Engineer: The target is a cysteine methyltransferase from Thermoplasmata, possibly one domain of it: MNLSEYTYYLVRQIPAGRISTYGAVAKALGNKRYARAVGKYMNKNPDADTMPCFKIVKSDGSLGGFGLGIDDKIRRLKKDGIDVKDGKIINFKQVFFDDFITEYPLKKNKL

The starting binder is this nanobody: EVQLVESGGGVVQPGGSLRLSCAASGFTIRFQQMYWYRQAAGIERELIASIFVSFVINYVDSVKGRFTISRDNSENTMYLQMNSLRAEDTGLYYCAKPKTVVSLLTPVSLEDLYWGQGTLVTVSS

A model of the two together, with the target as the first chain:
């Protein structure tokens, strides 16, 4: 299991209408120092339509970068019901998610 | 454009083995949620295996221990190794890829998947 795989596993857990931060994902990986690596993985997103890397923002509510550009990140956030104004998440506290499951396998792996 | 092409189907005796391939184009298979489905005549398509990352792989009980899903990122291809085949394994086998963001906990509607054409597996004595 490598760090990029675990990062994408965590990012997939963020529910619709919610967002998280580079720091929160890094903490879930086991060390806040991973925040820079998380940023790299979000930029290298293997498939923006199926991996919701657009939901990862900075802790101050500003958006950070995105491999398809900031305008595309905003479009995807708004499509997911996340309000963005002047480059920041509106109601950050209300949409923030950090309740990650950090152990594999998930409880019951039924298809 | 997303395309999925299954191959490797054939006729085999009970207890035999086959390896199915799903060649993907139009996207990179690495880190993708991917599925194998099968369909017996007159029955709905049945999800039988899924893969996301190397430690997130799931099987239905009827194939667990007999089938192994895997992928080769350098060939952009997913595989299904089928061992100890039984008559009830006969059917069309499809690979599938989600069109949109999918939750780990929410079933994917069949209309939200890209499909291949299927490859026929016949297990007969």
């Amino acid at each position: 299991m490598n760090l990029s795989e675990y990062t994408y596993y965590l990012v997939r857990q963020i529910p619709a209408g919610r967002i998280s931060t580079y720091g929160a994902v890094a903490k879930a990986l086991g060390n806040k120092r991973y925040a820079r690596a998380v940023g790299k993985y979000m930029n290298k997103n293997p498939d923006a339509d199926t991996m919701p890397c657009f939901k990862i923002v900075k802790s101050d509510g500003s958006l950070g970068g995105f491999g398809l550009g900031i305008d595309d990140k905003i479009r995807r956030l708004k499509k997911d019901g996340i309000d963005v104004k002047d480059g920041k998440i509106i109601n950050f506290k209300q949409v923030f998610f950090d309740d990650f499951i950090t152990e594999y396998p998930l409880k019951k792996n039924k298809l | 454009e997303v395309q999925l092409v299954e191959s490797g189907g054939g006729v085999v005796q009970p207890g035999g083995s086959l390896r199915l391939s799903c060649a993907a184009s139009g996207f990179t298979i690495r880190f993708q949620q991917m599925y194998w489905y099968r369909q017996a005549a007159g029955i709905e398509r049945e999800l039988i295996a899924s893969i996301f990352v190397s430690f997130v792989i799931n099987y239905v009980d009827s194939v667990k221990g007999r089938f192994t899903i895997s992928r080769d990122n350098s060939e952009n291809t997913m595989y299904l190794q089928m061992n100890s085949l039984r008559a009830e394994d006969t059917g069309l086998y499809y690979c599938a890829k989600p069109k949109t963001v999918v939750s780990l906990l929410t079933p994917v509607s069949l209309e939200d998947l890209y499909w291949g054409q299927g490859t026929l597996v016949t297990v007969s004595s």

How does it sit?

Analyst: With sequential numbering along each chain, binder Phe31, Phe52 and Phe55 lie against the target helix bearing Glu5, Tyr8, Tyr9 and Arg12. Binder Gln33 hydrogen-bonds to that Arg12, and Ser54 to that Glu5. In CDR3, binder Lys97 and Val101 meet the target loop from Asp47 to Pro52. All structures and effects on binding here are computed, not measured.

Engineer: Would I regret ordering the binder edits phenylalanine 31 to asparagine and phenylalanine 52 to tyrosine?

Analyst: Probably; predicted binding gets far worse. Both original rings touch target Tyr8, and the variant has no reliable pose. Lost hydrophobic surface or a poorly accommodated hydroxyl could be responsible.

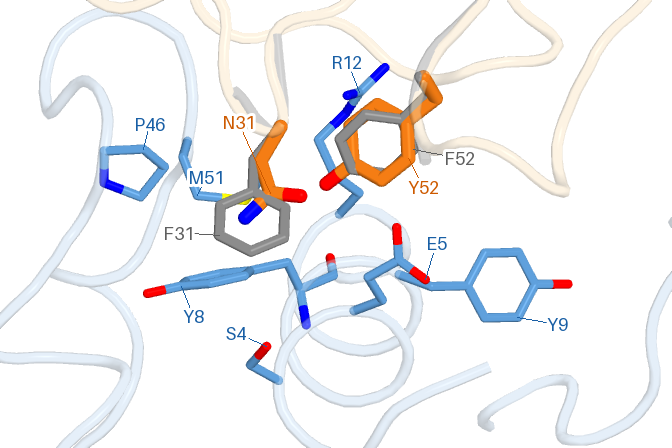
Phenylalanine 31 to asparagine and phenylalanine 52 to tyrosine, overlaid on the earlier pose, with old side chains gray, new ones orange and target residues, including Tyr8, blue. These views use one predicted model apiece and draw its polar contacts as dashes; some don't hold up in repeat predictions, and the text doesn't count them.

Engineer: How do glutamine 32 to threonine and phenylalanine 52 to valine affect the bound state?

Analyst: It is greatly destabilised in the prediction, with no dependable placement. Valine may be too small to replace a ring spanning target Tyr8, Tyr9, Arg12 and Met51, but binder Gln32's hydrogen bond to target Asp47 is also at stake.

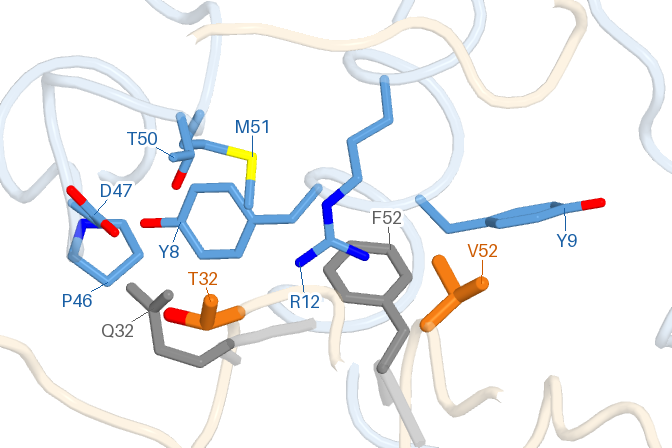
Glutamine 32 to threonine and phenylalanine 52 to valine, near target Tyr8, Asp47 and Met51.

Engineer: True or false: phenylalanine 31 to leucine with valine 53 to isoleucine strengthens binding.

Analyst: False; computed binding weakens. The isoleucine adds target Tyr9, but the leucine keeps only target Pro46, losing Ser4, Glu5 and Tyr8. That lost helix coverage may outweigh the gain.

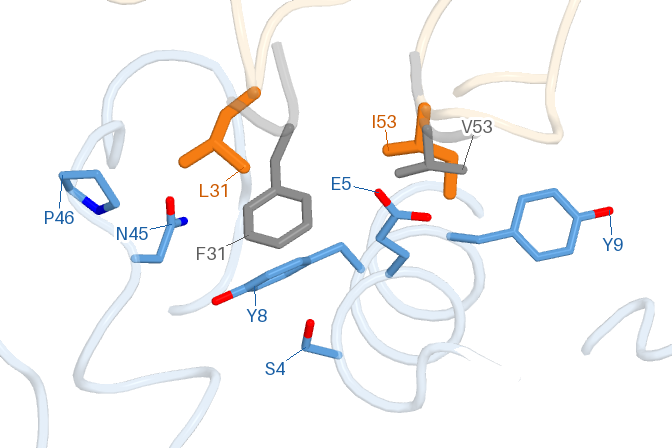
Phenylalanine 31 to leucine and valine 53 to isoleucine, near target Tyr8, Tyr9 and Pro46.

Engineer: Classify serine 54 to asparagine with lysine 97 to aspartate: affinity-enhancing, affinity-reducing or neutral?

Analyst: Sharply affinity-reducing, as modelled, and no trustworthy pose emerges. The serine hydrogen-bonds to target Glu5, and the lysine pairs with target Asp47. Aspartate could turn that attraction into repulsion, though either edit may contribute.

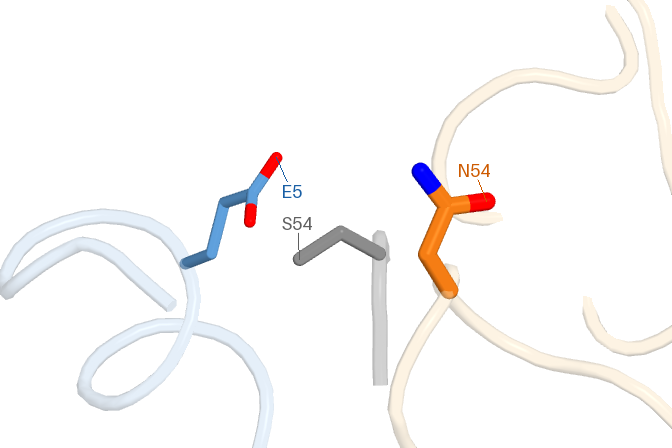
Serine 54 to asparagine, beside target Glu5.

Engineer: Is binding better after lysine 99 to arginine and valine 101 to alanine, or not?

Analyst: It's predicted to be worse. Either residue at 99 only grazes the target. Alanine keeps the backbone hydrogen bond with target Asp49 but no longer reaches Pro52, suggesting that side-chain size matters here.

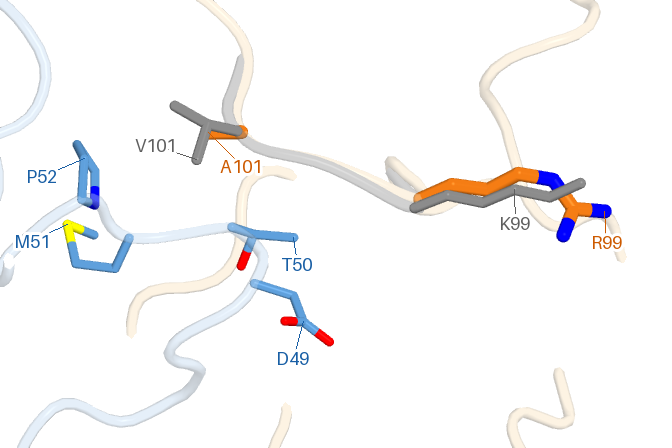
Lysine 99 to arginine and valine 101 to alanine, near target Asp49, Thr50 and Pro52.

Engineer: Pick the word for binding after glutamine 33 to glutamate and valine 53 to leucine: stronger or weaker?

Analyst: Stronger, by prediction, making this design the running best. Glutamate turns a hydrogen bond with target Arg12 into a salt bridge, while the longer leucine reaches target Tyr9. The pose shifts, shedding some packing but letting binder Ser103 and Leu104 bond to the target backbone. Neither edit can take sole credit.

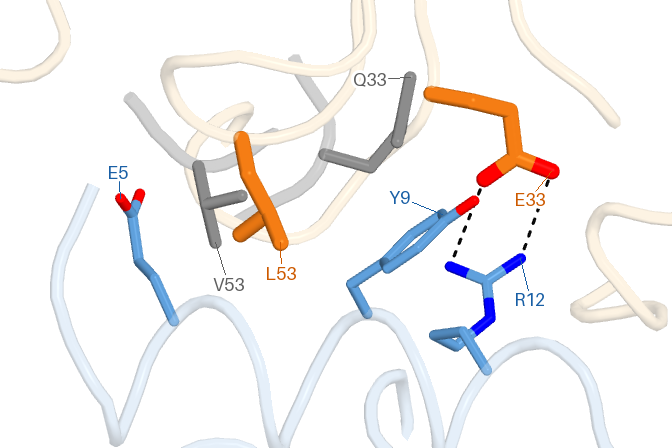
Glutamine 33 to glutamate and valine 53 to leucine, near target Glu5, Tyr9 and Arg12.

Engineer: Would I regret adding leucine 53 to isoleucine and serine 103 to arginine?

Analyst: Probably; expected binding is far worse, with no credible pose. The small serine bonds to target Gln13's backbone, where arginine may not fit. Isoleucine's different branching could also disturb packing against the helix.

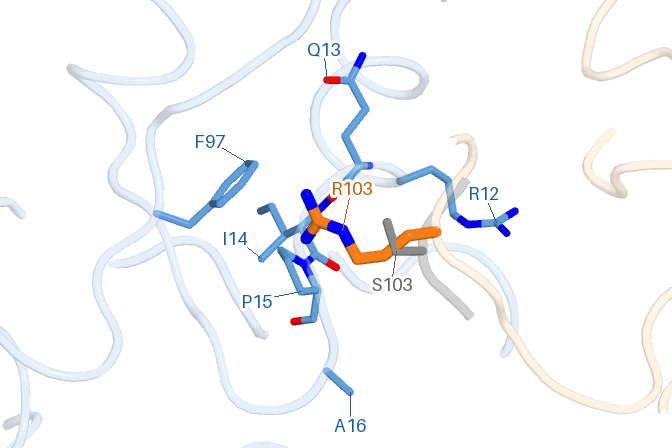
Serine 103 to arginine, overlaid on the earlier pose near target Gln13 and Pro15.

Engineer: What do serine 54 to histidine and serine 103 to tryptophan do to the bound state?

Analyst: They destabilise it in the model. Histidine still hydrogen-bonds to target Glu5, but the bond from the binder's backbone goes. Tryptophan trades a hydrogen bond to target Gln13 for packing, and binder Leu104 loses its hold on target Arg12. Bulk may prevent a close approach.

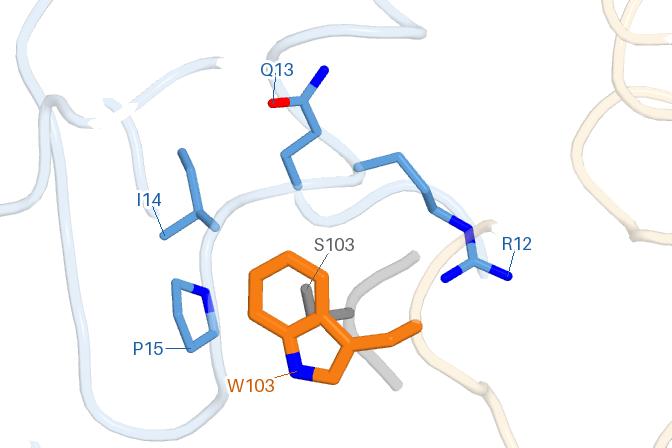
Serine 103 to tryptophan, near target Arg12 and Gln13.

Engineer: True or false: valine 101 to tyrosine with valine 102 to isoleucine strengthens binding.

Analyst: True, predicted binding improves, and this becomes the running best. The valine at 101 touches target Arg12 and Thr50; tyrosine reaches Ala16, Pro52 and Lys55 and bonds to the backbone of Arg12 and Ile14. Position 102 keeps its backbone bond. The added reach plausibly offsets losses as the pose shifts, including binder Glu33's salt bridge.

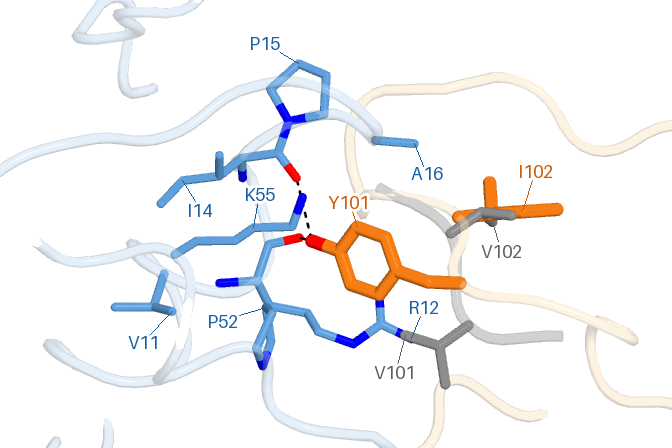
Valine 101 to tyrosine and valine 102 to isoleucine, near target Arg12, Pro52 and Lys55.

Engineer: How would you classify tyrosine 101 to aspartate with leucine 105 to arginine?

Analyst: Affinity-reducing, computationally. Both form salt bridges, aspartate with target Arg12 and arginine with target Asp99, but the ring's broad packing disappears. Exposed charge pairs compete with water and may be poor compensation.

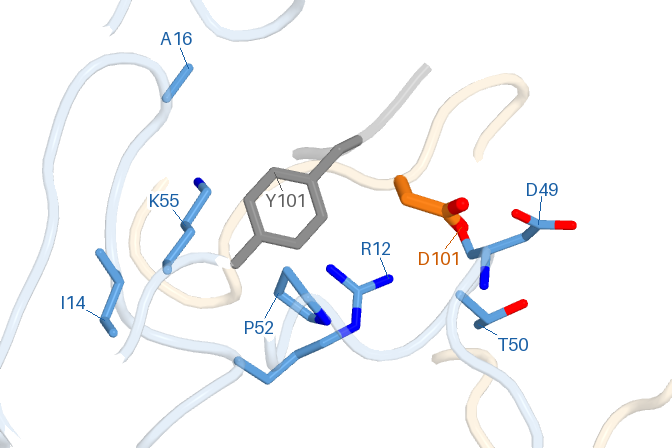
Tyrosine 101 to aspartate, near target Arg12, Thr50 and Pro52.

Engineer: Is binding better after glutamine 32 to valine and proline 98 to leucine?

Analyst: Better, yes, as modelled, so both join the running best. The old residues make little steady contact, whereas valine rests against target Asp47 and leucine against Thr50. Binder Glu33 regains its salt bridge and Ser54 its bonds to target Glu5, suggesting a better seating overall.

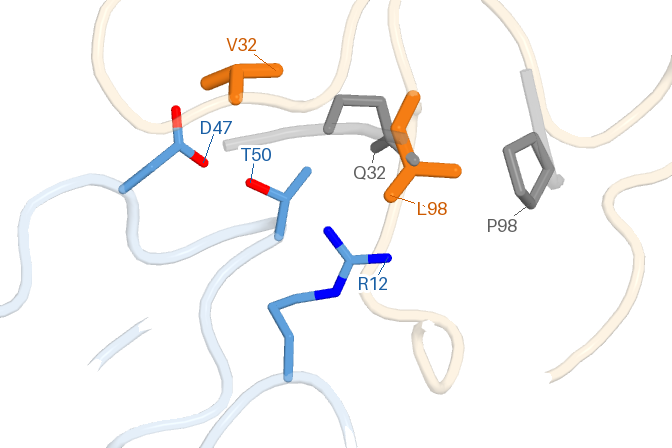
Glutamine 32 to valine and proline 98 to leucine, near target Asp47 and Thr50.

Engineer: Stronger or weaker with phenylalanine 52 to glutamine and isoleucine 102 to leucine?

Analyst: Much weaker, the prediction says. Glutamine only brushes target Arg12 and Met51, where the ring packs, while position 102 retains its backbone bond. The pose moves, and binder Arg71 loses its salt bridge to target Glu5. The missing ring seems the likelier cause, though it isn't tested alone.

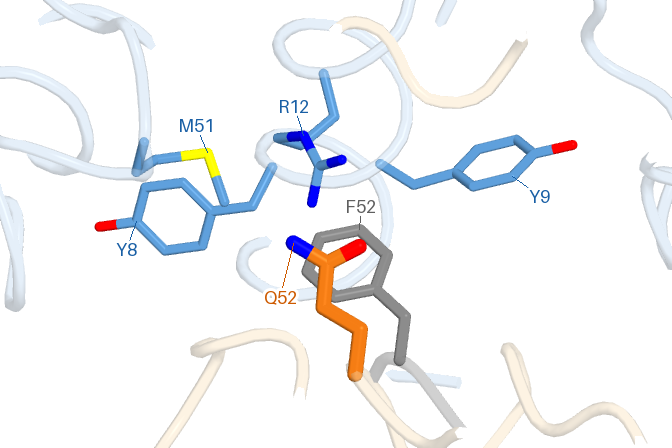
Phenylalanine 52 to glutamine, near target Arg12 and Met51.

Engineer: Would I regret ordering leucine 104 to glutamine with leucine 105 to phenylalanine?

Analyst: Probably; computed binding gets worse. Glutamine adds a bond to target Tyr9's backbone, and contacts appear elsewhere, but both positions lose target Leu106. That nonpolar patch may prefer the leucines.

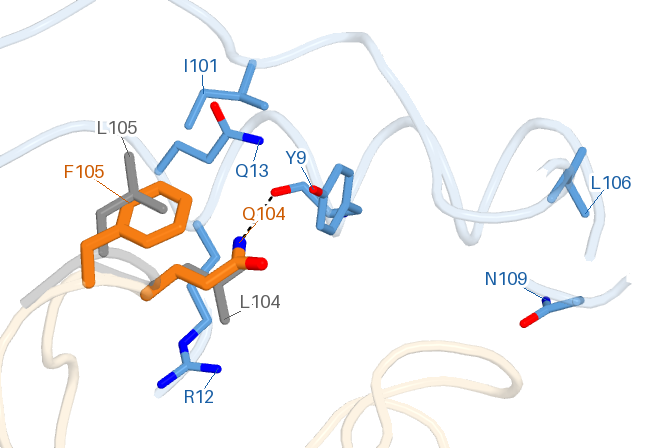
Leucine 104 to glutamine and leucine 105 to phenylalanine, near target Tyr9, Gln13 and Leu106.

Engineer: How does the bound state respond to serine 50 to tryptophan and leucine 98 to glutamine?

Analyst: It is predicted to be destabilised. Tryptophan makes a new contact with target Leu111, and glutamine keeps target Thr50 while bonding to Arg12. Binder Phe55 loses target Tyr6, but the contacts don't clearly explain the result.

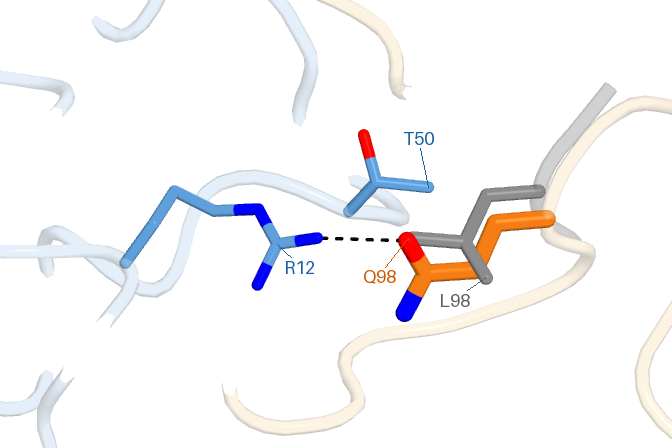
Leucine 98 to glutamine, near target Arg12 and Thr50.

Engineer: True or false: phenylalanine 31 to tyrosine with valine 108 to proline strengthens binding.

Analyst: False; expected binding is essentially unchanged, so the running best stays. Either ring lies against target Tyr8 and Pro46, and position 108 makes no lasting contact. Binder Arg71's salt bridge disappears without evident cost.

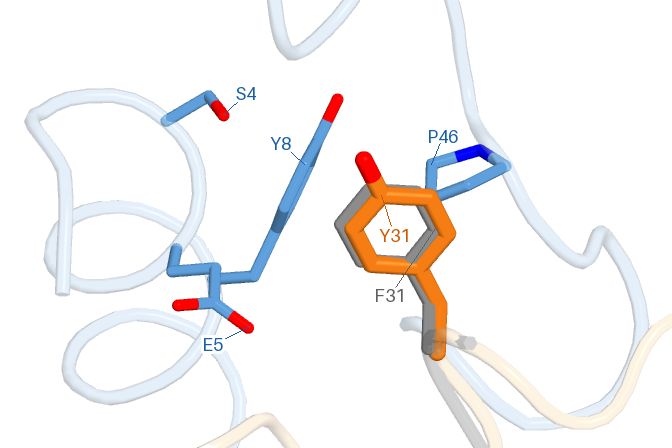
Phenylalanine 31 to tyrosine, near target Tyr8 and Pro46.

Engineer: Classify valine 32 to glutamate with tyrosine 101 to valine.

Analyst: Affinity-reducing, in the model. In the running best, the tyrosine touches target Thr50, Pro52, Phe54 and Lys55 and hydrogen-bonds to Asp80. Valine manages only Arg12 and Thr50 in a shifted pose. Glutamate leaves target Asp47 for Thr50, perhaps through charge repulsion, so both edits may hurt.

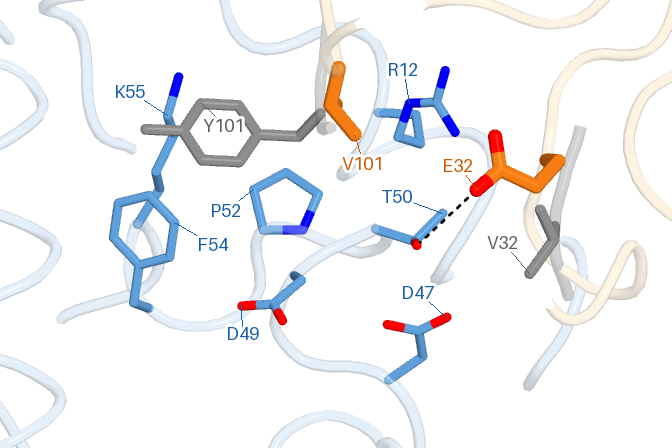
Valine 32 to glutamate and tyrosine 101 to valine, near target Asp47, Pro52 and Phe54.

Engineer: Which design is best overall?

Analyst: The one carrying Val32, Glu33, Leu53, Leu98, Tyr101 and Ile102. It is predicted to bind far better than the start, with a confidently modelled interface: EVQLVESGGGVVQPGGSLRLSCAASGFTIRFVEMYWYRQAAGIERELIASIFLSFVINYVDSVKGRFTISRDNSENTMYLQMNSLRAEDTGLYYCAKLKTYISLLTPVSLEDLYWGQGTLVTVSS

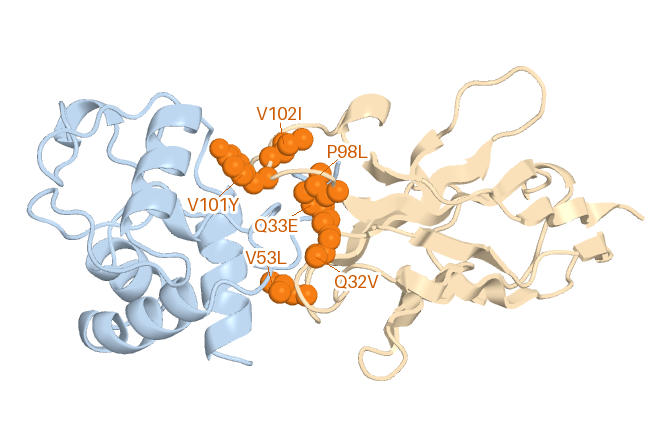
The whole final complex, with the target pale blue, the binder pale orange and side chains that differ from the start as orange spheres.

Engineer: What does this target want from a binder?

Analyst: The predictions favor nonpolar packing around a few well-placed polar contacts, though paired edits make each preference an inference. On the binder, that means an aromatic ring at 31, phenylalanine at 52 and leucine at 53 against the target helix, with Glu33 facing target Arg12. Small serines at 54 and 103 suit hydrogen bonding to target Glu5 and Gln13. Binder Val32, Leu98 and the large Tyr101 cover the target loop around Thr50, while leucines at 104 and 105 meet target Leu106.

The predictions argue against replacing binder Phe52, shrinking 101, enlarging those serines or placing acids near target Asp47. They also discourage giving up established packing just to add a hydrogen bond or salt bridge.